# Tuning an antibody Fv against a replication protein A subunit

The target, from a Schistocerca protein resembling the 70 kDa DNA-binding subunit of replication protein A: MSTFPAAEYTPPQPKLKICPVAKLSPYREVWVIKARVENKTIQLISNQKGEWRLFSVKLVDESGEIKATAFNQVCDKFYGLITEGREYFISQCKLKPENKRYSEVNHDYQMTFTNQTIVIPVTSPGETFT

The starting Fv: VH: QVQLKQSDAELVKPGASVKISCKASGYTFTEYGMHWVKQKPEQGLDWIGYIDPDDGYTKYNEKFKDKVTLTADKSSSTASMHLNSLTSEDSAVYFCKRERRKIDYWGQGTTLTVSS VL: DILMTQSHKFMSTSVGDRVSITCKASQDINNFLAWYQQKPGRSPKVLIYSATTRFTGVPDRFTGSGSGTDFTLTISNVQSEDLTDYFCQQSLEPPDTFGVGTKLELK

Here is the predicted structure of the unmutated complex.
Amino acid sequence: MSTFPAAEYTPPQPKLKICPVAKLSPYREVWVIKARVENKTIQLISNQKGEWRLFSVKLVDESGEIKATAFNQVCDKFYGLITEGREYFISQCKLKPENKRYSEVNHDYQMTFTNQTIVIPVTSPGETFT
Amino acid sequence: QVQLKQSDAELVKPGASVKISCKASGYTFTEYGMHWVKQKPEQGLDWIGYIDPDDGYTKYNEKFKDKVTLTADKSSSTASMHLNSLTSEDSAVYFCKRERRKIDYWGQGTTLTVSS
Amino acid sequence: DILMTQSHKFMSTSVGDRVSITCKASQDINNFLAWYQQKPGRSPKVLIYSATTRFTGVPDRFTGSGSGTDFTLTISNVQSEDLTDYFCQQSLEPPDTFGVGTKLELK
């Protein structure tokens, strides 16, 4: 039986506890959230440097909410995978301080999707990340 | 009123260990992470690390990971920093600080003097 | 690690003047920069976060500007209590890093 390197497909399945959204910070390197997607929006920007695109969502669980944004190629990768009103396991986003003086979300941080971000649909009530 | 009360100044000999404490009041201790910062005159500030008091998760600046251990005691609402194998380079003022949206809370600082 | 550089360790000014303190990041940190004031024997006090947003209760004479790699804290109408230390901090990603500070002194 041949073997595959773990990096070529689904990563190894460690048992990770679901991190409450309210506890997300750039100082926690390893985390998984279970969050419902709200307020999905898309922006397309054209200027003399070219075309730029992004989408934003609010990710919500029982503990709180956080804004998440995807840019350009990452936007293209995830826009069709993420449906408003649906729940997902999400990991490996990059966290940054929240910039807005008044924010529509109550969180110290915001996050950006990256090429390493993992998004897995929650298919059963109470499903846990394995 | 949020307060972070740090332990008193320490005068210690080289090679010893020390524990600097930071007792939190005025908020739910487990809801916010705690940061530690080192300040030396002329050299400015260095971020030491972070602890989440809820589950004890820690993140260290690589510069300090062999020098420092961070702990948190939920029952006393106290975060602690243990420094080992002290040298004169460890003489500094050490601060704990808590993140909050749009407000940072800082302890008053603890002066550590390592002297023969 | 992102290096934060304040090119002037000392700056001289007079009460009533306008002074600008600069901070440079070794890479693009967008607007993830804070300015702190610190009086001797005291803990730091945040003045500006997100490069330009004045913290609650900070007088209007303190203004932050810049983005990317070059940042400026401007103090208009300098008061005697402003003659102390100022430093910048990046918060884009760990480890947090700080400028070494600029001491504002009476001319």
């Amino acid at each position: 039986m041949s073997t595959f390197p773990a990096a070529e497909y689904t990563p190894p399945q460690p048992k990770l506890k679901i991190c409450p959204v309210a506890k997300l910070s750039p100082y926690r390197e390893v985390w998984v959230i279970k969050a419902r997607v709200e307020n999905k929006t898309i922006q397309l920007i054209s200027n003399q440097k070219g075309e730029w695109r992004l989408f934003s969502v609010k990710l919500v669980d029982e503990s709180g909410e956080i804004k998440a944004t995807a840019f350009n190629q990452v936007c293209d990768k995830f826009y069709g995978l993420i449906t408003e009103g649906r729940e997902y396991f999400i990991s490996q986003c990059k966290l940054k301080p929240e910039n807005k003086r008044y924010s529509e979300v109550n969180h110290d941080y915001q996050m950006t999707f990256t090429n390493q971000t993992i998004v897995i649909p929650v298919t059963s009530p109470g499903e846990t990340f394995t | 009123q949020v307060q972070l009360k740090q332990s008193d100044a320490e005068l210690v000999k080289p090679g010893a260990s020390v524990k600097i404490s930071c007792k939190a009041s005025g908020y739910t201790f487990t809801e916010y992470g705690m940061h530690w910062v080192k300040q030396k005159p002329e050299q400015g500030l260095d971020w030491i690390g972070y602890i989440d008091p809820d589950d004890g998760y820690t993140k260290y600046n690589e510069k300090f990971k062999d020098k420092v251990t961070l702990t948190a005691d939920k029952s006393s609402s106290t975060a602690s920093m243990h420094l080992n194998s002290l040298t004169s380079e460890d003489s500094a003022v050490y601060f704990c600080k808590r993140e909050r949206r749009k407000i940072d809370y800082w302890g008053q600082g603890t002066t550590l003097t390592v002297s023969s | 690690d992102i290096l934060m550089t304040q090119s002037h360790k000392f700056m001289s000014t007079s009460v009533g003047d306008r002074v600008s303190i600069t901070c440079k990041a070794s890479q693009d940190i967008n607007n993830f920069l804070a300015w702190y004031q610190q009086k001797p024997g005291r803990s730091p006090k945040v003045l500006i976060y997100s490069a330009t947003t004045r913290f609650t209760g900070v007088p209007d004479r303190f203004t932050g500007s810049g983005s990317g790699t070059d940042f400026t804290l401007t103090i208009s109408n300098v008061q005697s209590e402003d003659l102390t230390d100022y430093f910048c901090q990046q918060s884009l990603e760990p480890p947090d890093t700080f400028g070494v500070g600029t001491k504002l002194e009476l001319k």

Binder residues are marked HC (heavy chain) or LC (light chain) and numbered sequentially along each chain; unmarked residues are the target's. All structures and binding outcomes here are computed, not measured.

The site combines the loop from Ser25 to Glu29, nearby helical Lys23, a strand carrying Lys94, Lys96 and Pro97, and residues around Asp108. Initially, both chains surround Tyr27, while CDR-H2 aspartates pair with Lys23 and Arg28.

## 1. HC Y50I, HC K59L, LC Y49E

In CDR-H2, HC Tyr50 rests against Tyr27 and HC Lys59 forms a salt bridge with Glu29. Framework LC Tyr49 makes no lasting contact. Predicted binding improves, and all three substitutions carry forward.

HC Ile50 still meets Tyr27, while HC Leu59 touches both Tyr27 and Glu29. LC Glu49 stays unengaged. Extra nonpolar cover for the ring may outweigh the lost bridge.

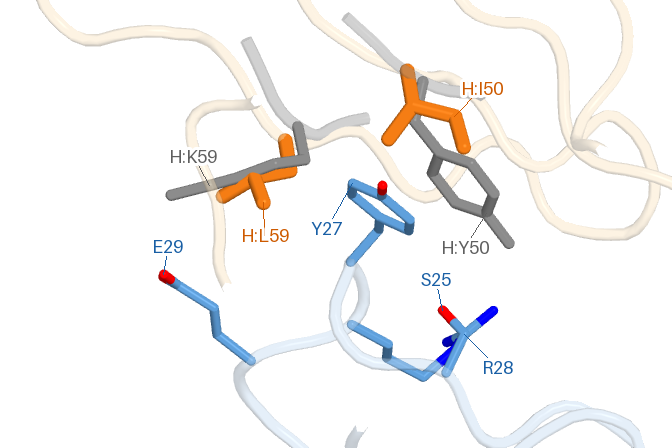
HC K59L and Y50I near Tyr27 and Glu29, with old side chains gray, new ones orange and target residues blue. Here and below, any dashes link polar atoms that lie close in one sampled model; some don't hold up in repeat predictions, and the text doesn't count them.

## 2. HC D55T, HC E99P, LC F55Y

HC Asp55 pairs with Arg28, HC Glu99 in CDR-H3 hydrogen-bonds to Tyr109, and LC Phe55 has no regular partner. With these substitutions, modelled binding is far weaker than for the best design so far, which stands.

No reliable pose emerges. Removing two carboxylates, and constraining CDR-H3 with proline, could each contribute.

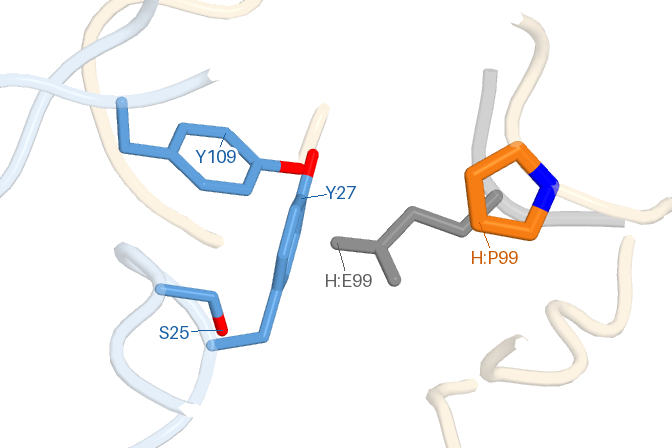
HC E99P laid onto the earlier pose, near Ser25, Tyr27 and Tyr109.

## 3. HC Y57F, HC L59D, LC L92I

HC Tyr57 lies against Arg28 and hydrogen-bonds to the Glu29 and Val30 backbone. HC Leu59 covers Tyr27 and Glu29, while LC Leu92 grazes Lys96 and Pro97. This variant is predicted to bind more weakly and is dropped.

HC Phe57 contacts Tyr27 and Arg28 but lacks the bonding hydroxyl, and LC Ile92 only brushes Pro97. HC Asp59 keeps Tyr27 but loses Glu29, plausibly through charge repulsion.

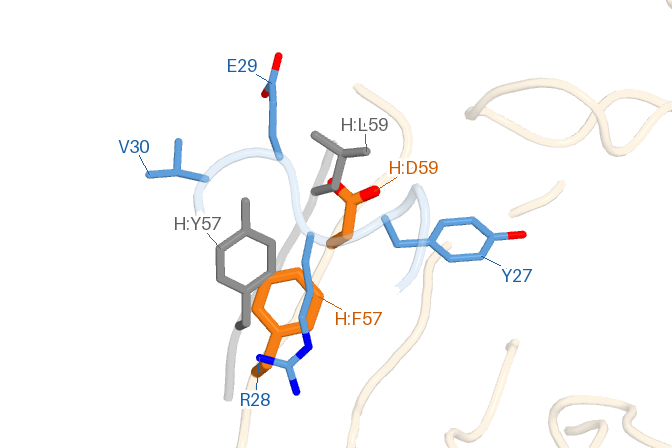
HC Y57F and L59D beside Tyr27, Arg28, Glu29 and Val30.

## 4. HC E99Q, HC R101Y, LC P94Y

HC Glu99 bonds to Tyr109, HC Arg101 pairs with Asp108, and LC Pro94 in CDR-L3 sits against Pro26 and Tyr27. The substitutions greatly weaken the computed interaction and are discarded.

The complex cannot be placed with confidence. CDR-H3 loses two charges, and a tyrosine may crowd the proline's space.

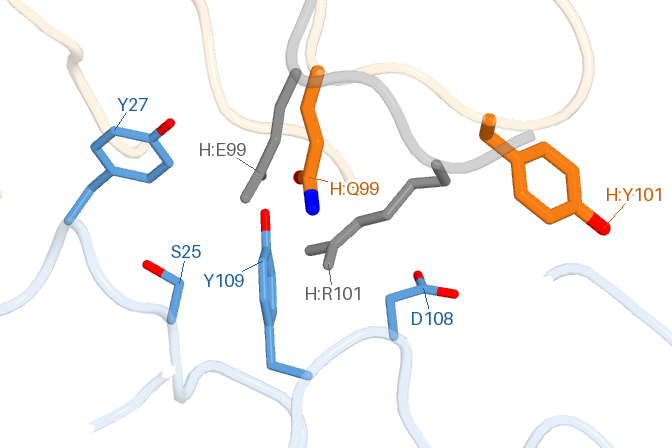
HC R101Y and E99Q laid onto the earlier pose, near Tyr27, Asp108 and Tyr109.

## 5. HC D52T, HC R101K, LC F32I

HC Asp52 bridges Lys23 and Arg28, HC Arg101 pairs with Asp108, and LC Phe32 in CDR-L1 covers Lys96 and Pro97. Adopting these substitutions would bring a predicted loss of binding, so they are left behind.

HC Lys101 preserves its bridge, but HC Thr52 loses both of its own and LC Ile32 reaches only Pro97. HC Asp54 also leaves Lys23. These losses apparently outweigh a new contact between LC Glu93 and Lys94.

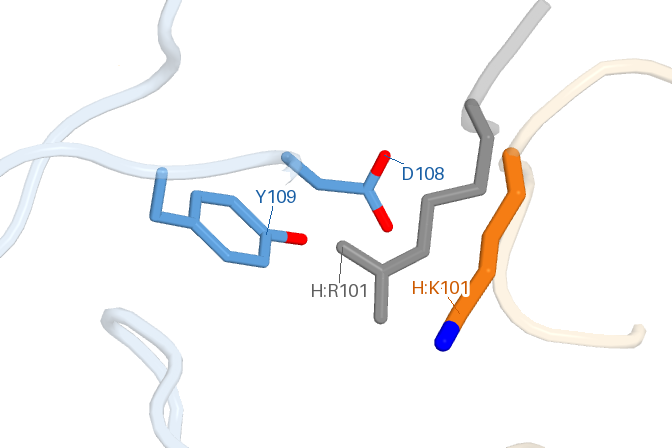
HC R101K beside Asp108 and Tyr109.

## 6. HC I50W, LC L92S

HC Ile50 contacts only Tyr27, and LC Leu92 skims Lys96 and Pro97. Modelled binding improves, making this the best design so far.

HC Trp50 spans Ser25, Tyr27 and Arg28, and LC Ser92 hydrogen-bonds to Lys96. HC Glu99 gains a bond to Ser25, although HC Asp54 slips off Lys23. The broad indole probably suits the loop, and a hydroxyl the lysine, but their contributions cannot be separated.

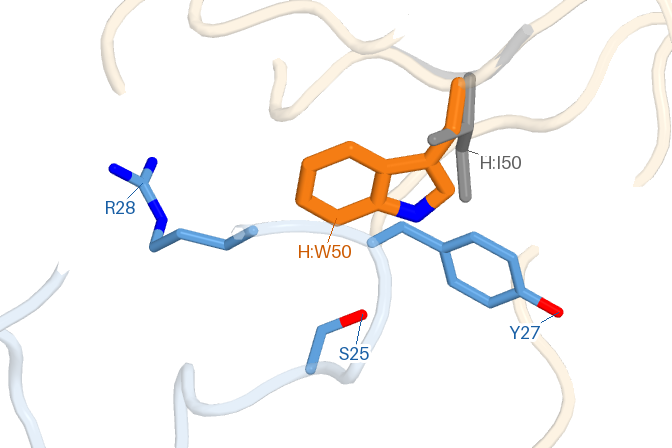
HC I50W beside Ser25, Tyr27 and Arg28.

## 7. HC R101K, LC F32H, LC D96E

HC Arg101 now only brushes Lys100 and Asp108. LC Phe32 covers Lys96 and Pro97, and LC Asp96 hydrogen-bonds to Tyr27. With these substitutions, expected binding is weaker, and none is kept.

LC Glu96 retains the bond and HC Glu99 gains contact with Tyr27, but HC Lys101 finds no steady partner. Lys96 loses both LC residue 32 and its bond to LC Ser92, a likely cost.

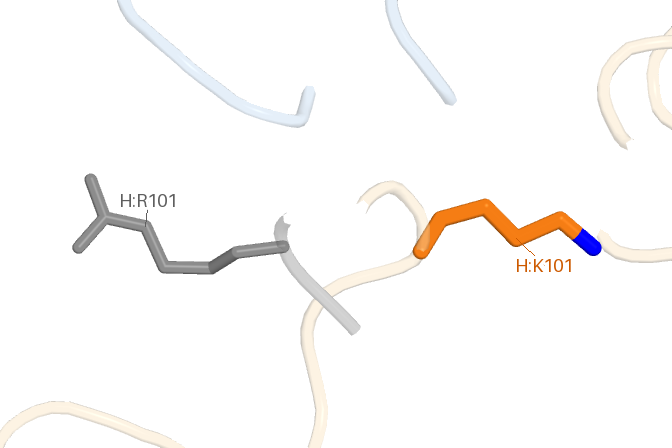
HC R101K, with the old binder laid onto the new pose and no target residue close enough to draw.

## 8. HC Y57F, HC E99Y

HC Tyr57 contacts Arg28 and bonds to the Glu29 backbone, while HC Glu99 bonds to Ser25 and Tyr109. The variant is predicted to bind far more weakly and is set aside.

HC Phe57 lies against Arg28 and Val30, and HC Tyr99 merely grazes Lys100 and Asp108. Ser25 loses HC Trp50, and Lys96 loses LC Phe32 and LC Ser92. Such widespread damage suggests that HC Glu99 helps seat both chains, though it is not changed alone.

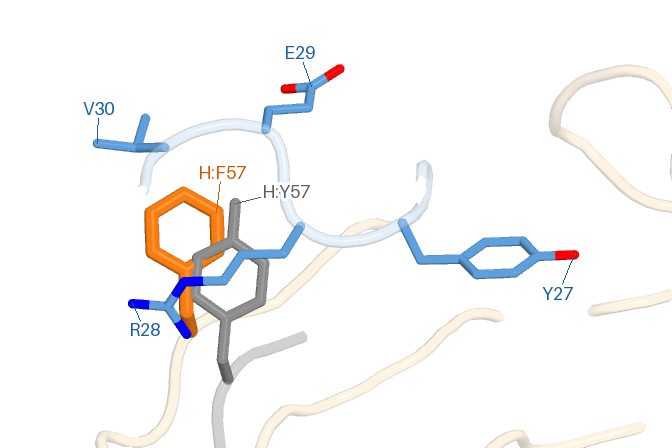
HC Y57F beside Arg28, Glu29 and Val30.

## 9. LC F55W, LC E93L

LC Phe55 in CDR-L2 lightly touches Lys100, and LC Glu93 forms a salt bridge with Lys94. These substitutions weaken the modelled interaction and are not retained.

LC Trp55 makes no stable contact, and LC Leu93 offers Lys94 no countercharge. This may loosen CDR-L3, since LC Ser92 loses its Lys96 bond. HC Glu99 also stops packing against Tyr109.

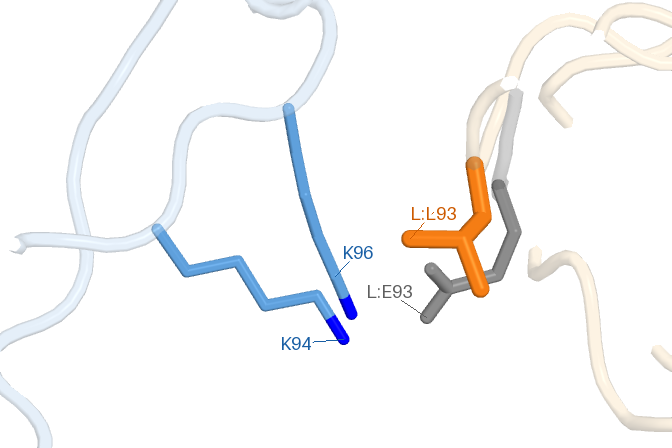
LC E93L beside Lys94 and Lys96.

## 10. HC Y57T, LC T53Q, LC S91D

HC Tyr57 contacts Arg28 and the Glu29 backbone. LC Thr53 in CDR-L2 has no steady partner, and LC Ser91 grazes Tyr27 and Pro97. The variant brings a predicted improvement in binding and becomes the best design so far.

HC Thr57 hydrogen-bonds to Arg28, and the longer LC Gln53 reaches the Asn99 backbone. LC Asp91 remains marginal. HC Asp54 regains Lys23 as HC Trp50 leaves Ser25. The new bonds plausibly explain the gain; unlike phenylalanine, threonine keeps a hydroxyl at HC 57.

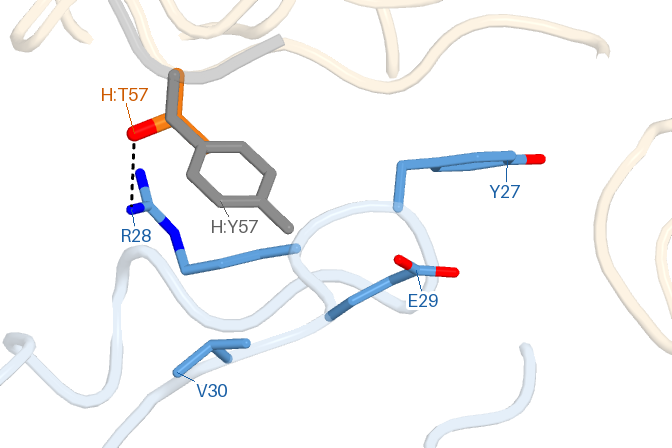
HC Y57T beside Tyr27, Arg28 and Glu29.

## 11. HC H35G, LC E93N

HC His35 in CDR-H1 presses against Tyr27, and LC Glu93 pairs with Lys94. Computed binding is greatly impaired, so the variant is dropped.

The pose shifts, HC Gly35 loses Tyr27, and LC Asn93 hardly reaches Lys94. Glycine probably leaves a gap beside the ring, while asparagine cannot replace the charge.

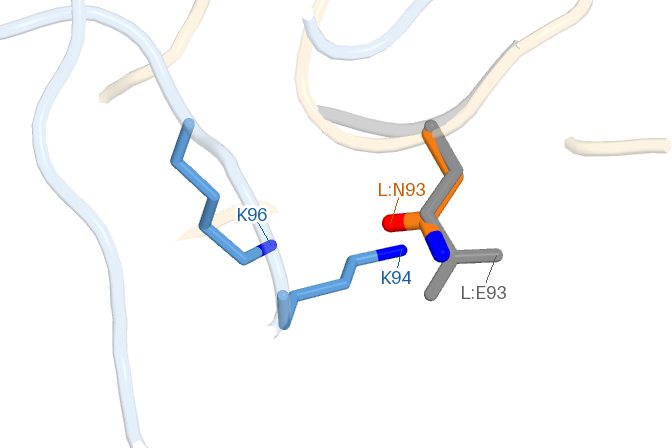
LC E93N beside Lys94 and Lys96.

## 12. HC W50Y, HC T57Y, LC S92M

HC Trp50 contacts Tyr27 and Arg28, HC Thr57 bonds to Arg28, and LC Ser92 bonds to Lys96 through backbone and side chain. With these substitutions, predicted binding is much weaker, and they are discarded.

HC Tyr50 reaches only Tyr27, and LC Met92 loses both bonds. HC Tyr57 recovers its backbone bonds to Glu29 and Val30. Since it also features in earlier gains, the other two substitutions seem likelier causes.

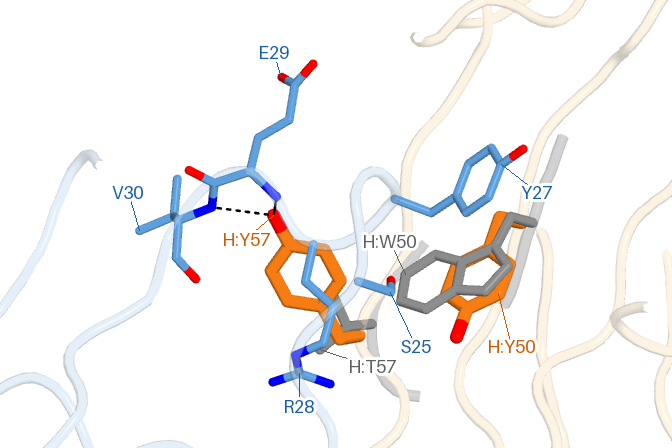
HC T57Y and W50Y beside Tyr27, Arg28, Glu29 and Val30.

## 13. HC E31Q, HC H35Q, LC F32D

HC Glu31 skims Lys23, HC His35 contacts Tyr27, and LC Phe32 covers Lys96 and Pro97. This variant is expected to bind less tightly and is not kept.

HC Gln31 remains peripheral, HC Gln35 adds a hydrogen bond to Tyr27, and HC Glu99 also meets that ring. However, LC Asp32 scarcely touches its partners, and the LC Glu93 bridge to Lys94 disappears. The Lys96–Pro97 surface seems to prefer a broad nonpolar face to a countercharge.

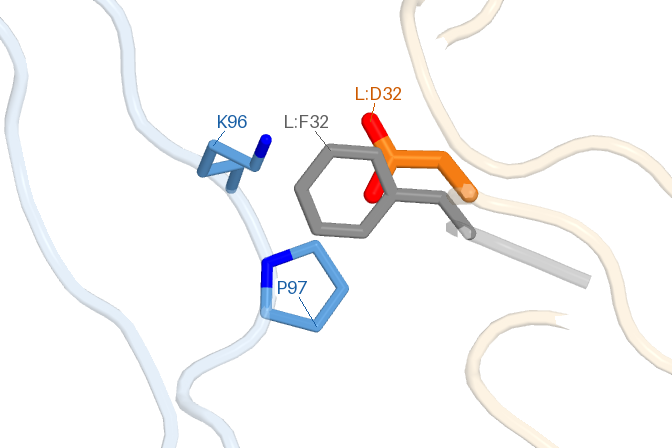
LC F32D beside Lys96 and Pro97.

## 14. HC E99R, HC R101N

HC Glu99 bonds to Ser25 and Tyr109, and HC Arg101 now rests against Pro97. The pair severely weakens the predicted interaction and is rejected.

No trustworthy pose results. Arginine at HC 99 cannot accept hydrogen bonds as glutamate does, which may matter, though HC Asn101 could share the blame.

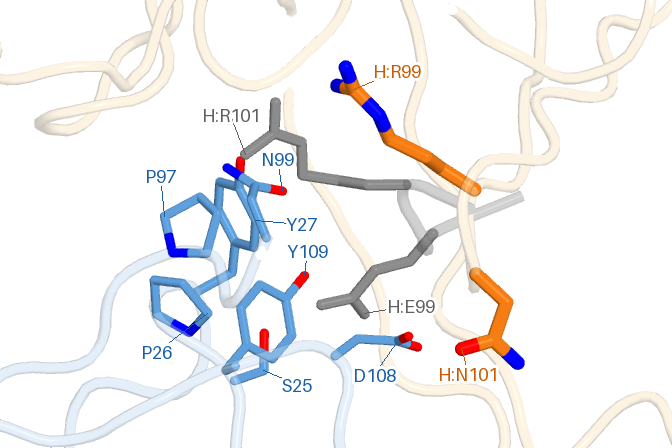
HC E99R and R101N laid onto the earlier pose, near Ser25, Pro97 and Tyr109.

## What this target wants

The overall best is variant 10: VH: QVQLKQSDAELVKPGASVKISCKASGYTFTEYGMHWVKQKPEQGLDWIGWIDPDDGTTLYNEKFKDKVTLTADKSSSTASMHLNSLTSEDSAVYFCKRERRKIDYWGQGTTLTVSS VL: DILMTQSHKFMSTSVGDRVSITCKASQDINNFLAWYQQKPGRSPKVLIESATQRFTGVPDRFTGSGSGTDFTLTISNVQSEDLTDYFCQQDSEPPDTFGVGTKLELK

It carries HC Y50W, Y57T and K59L with LC Y49E, T53Q, S91D and L92S. Its interface is confidently modelled, and its predicted binding is far better than at the start.

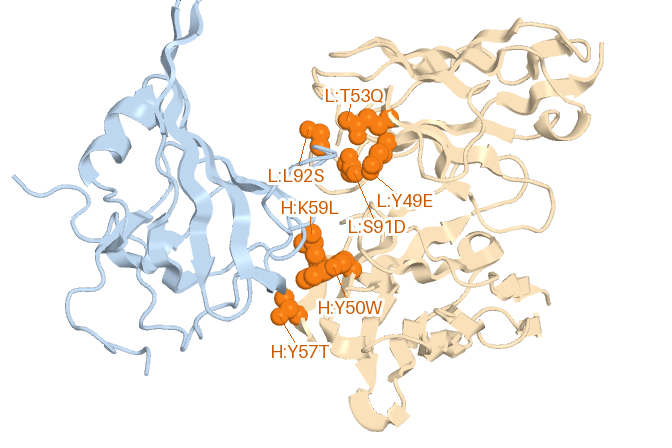
The final complex, target pale blue and binder pale orange, with side chains that differ from the start as orange spheres.

The predictions favor enclosing Tyr27 with HC His35, Trp47, Trp50 and Leu59 and LC Pro94, with LC Asp96 supplying a hydrogen bond. They favor carboxylates at HC 52, 54 and 55 for Lys23 and Arg28, and at LC 93 for Lys94, while HC Arg100 pairs with Asp108. Lys96 and Pro97 suit phenylalanine at LC 32, and polar side chains serve at HC 57, LC 53 and LC 92.

Every variant replacing HC Glu99 fares far worse in the models, although always with other substitutions present. The predictions also argue against neutralizing the paired acids, placing an acid beside Glu29, shrinking LC Phe32 or opening a gap next to Tyr27.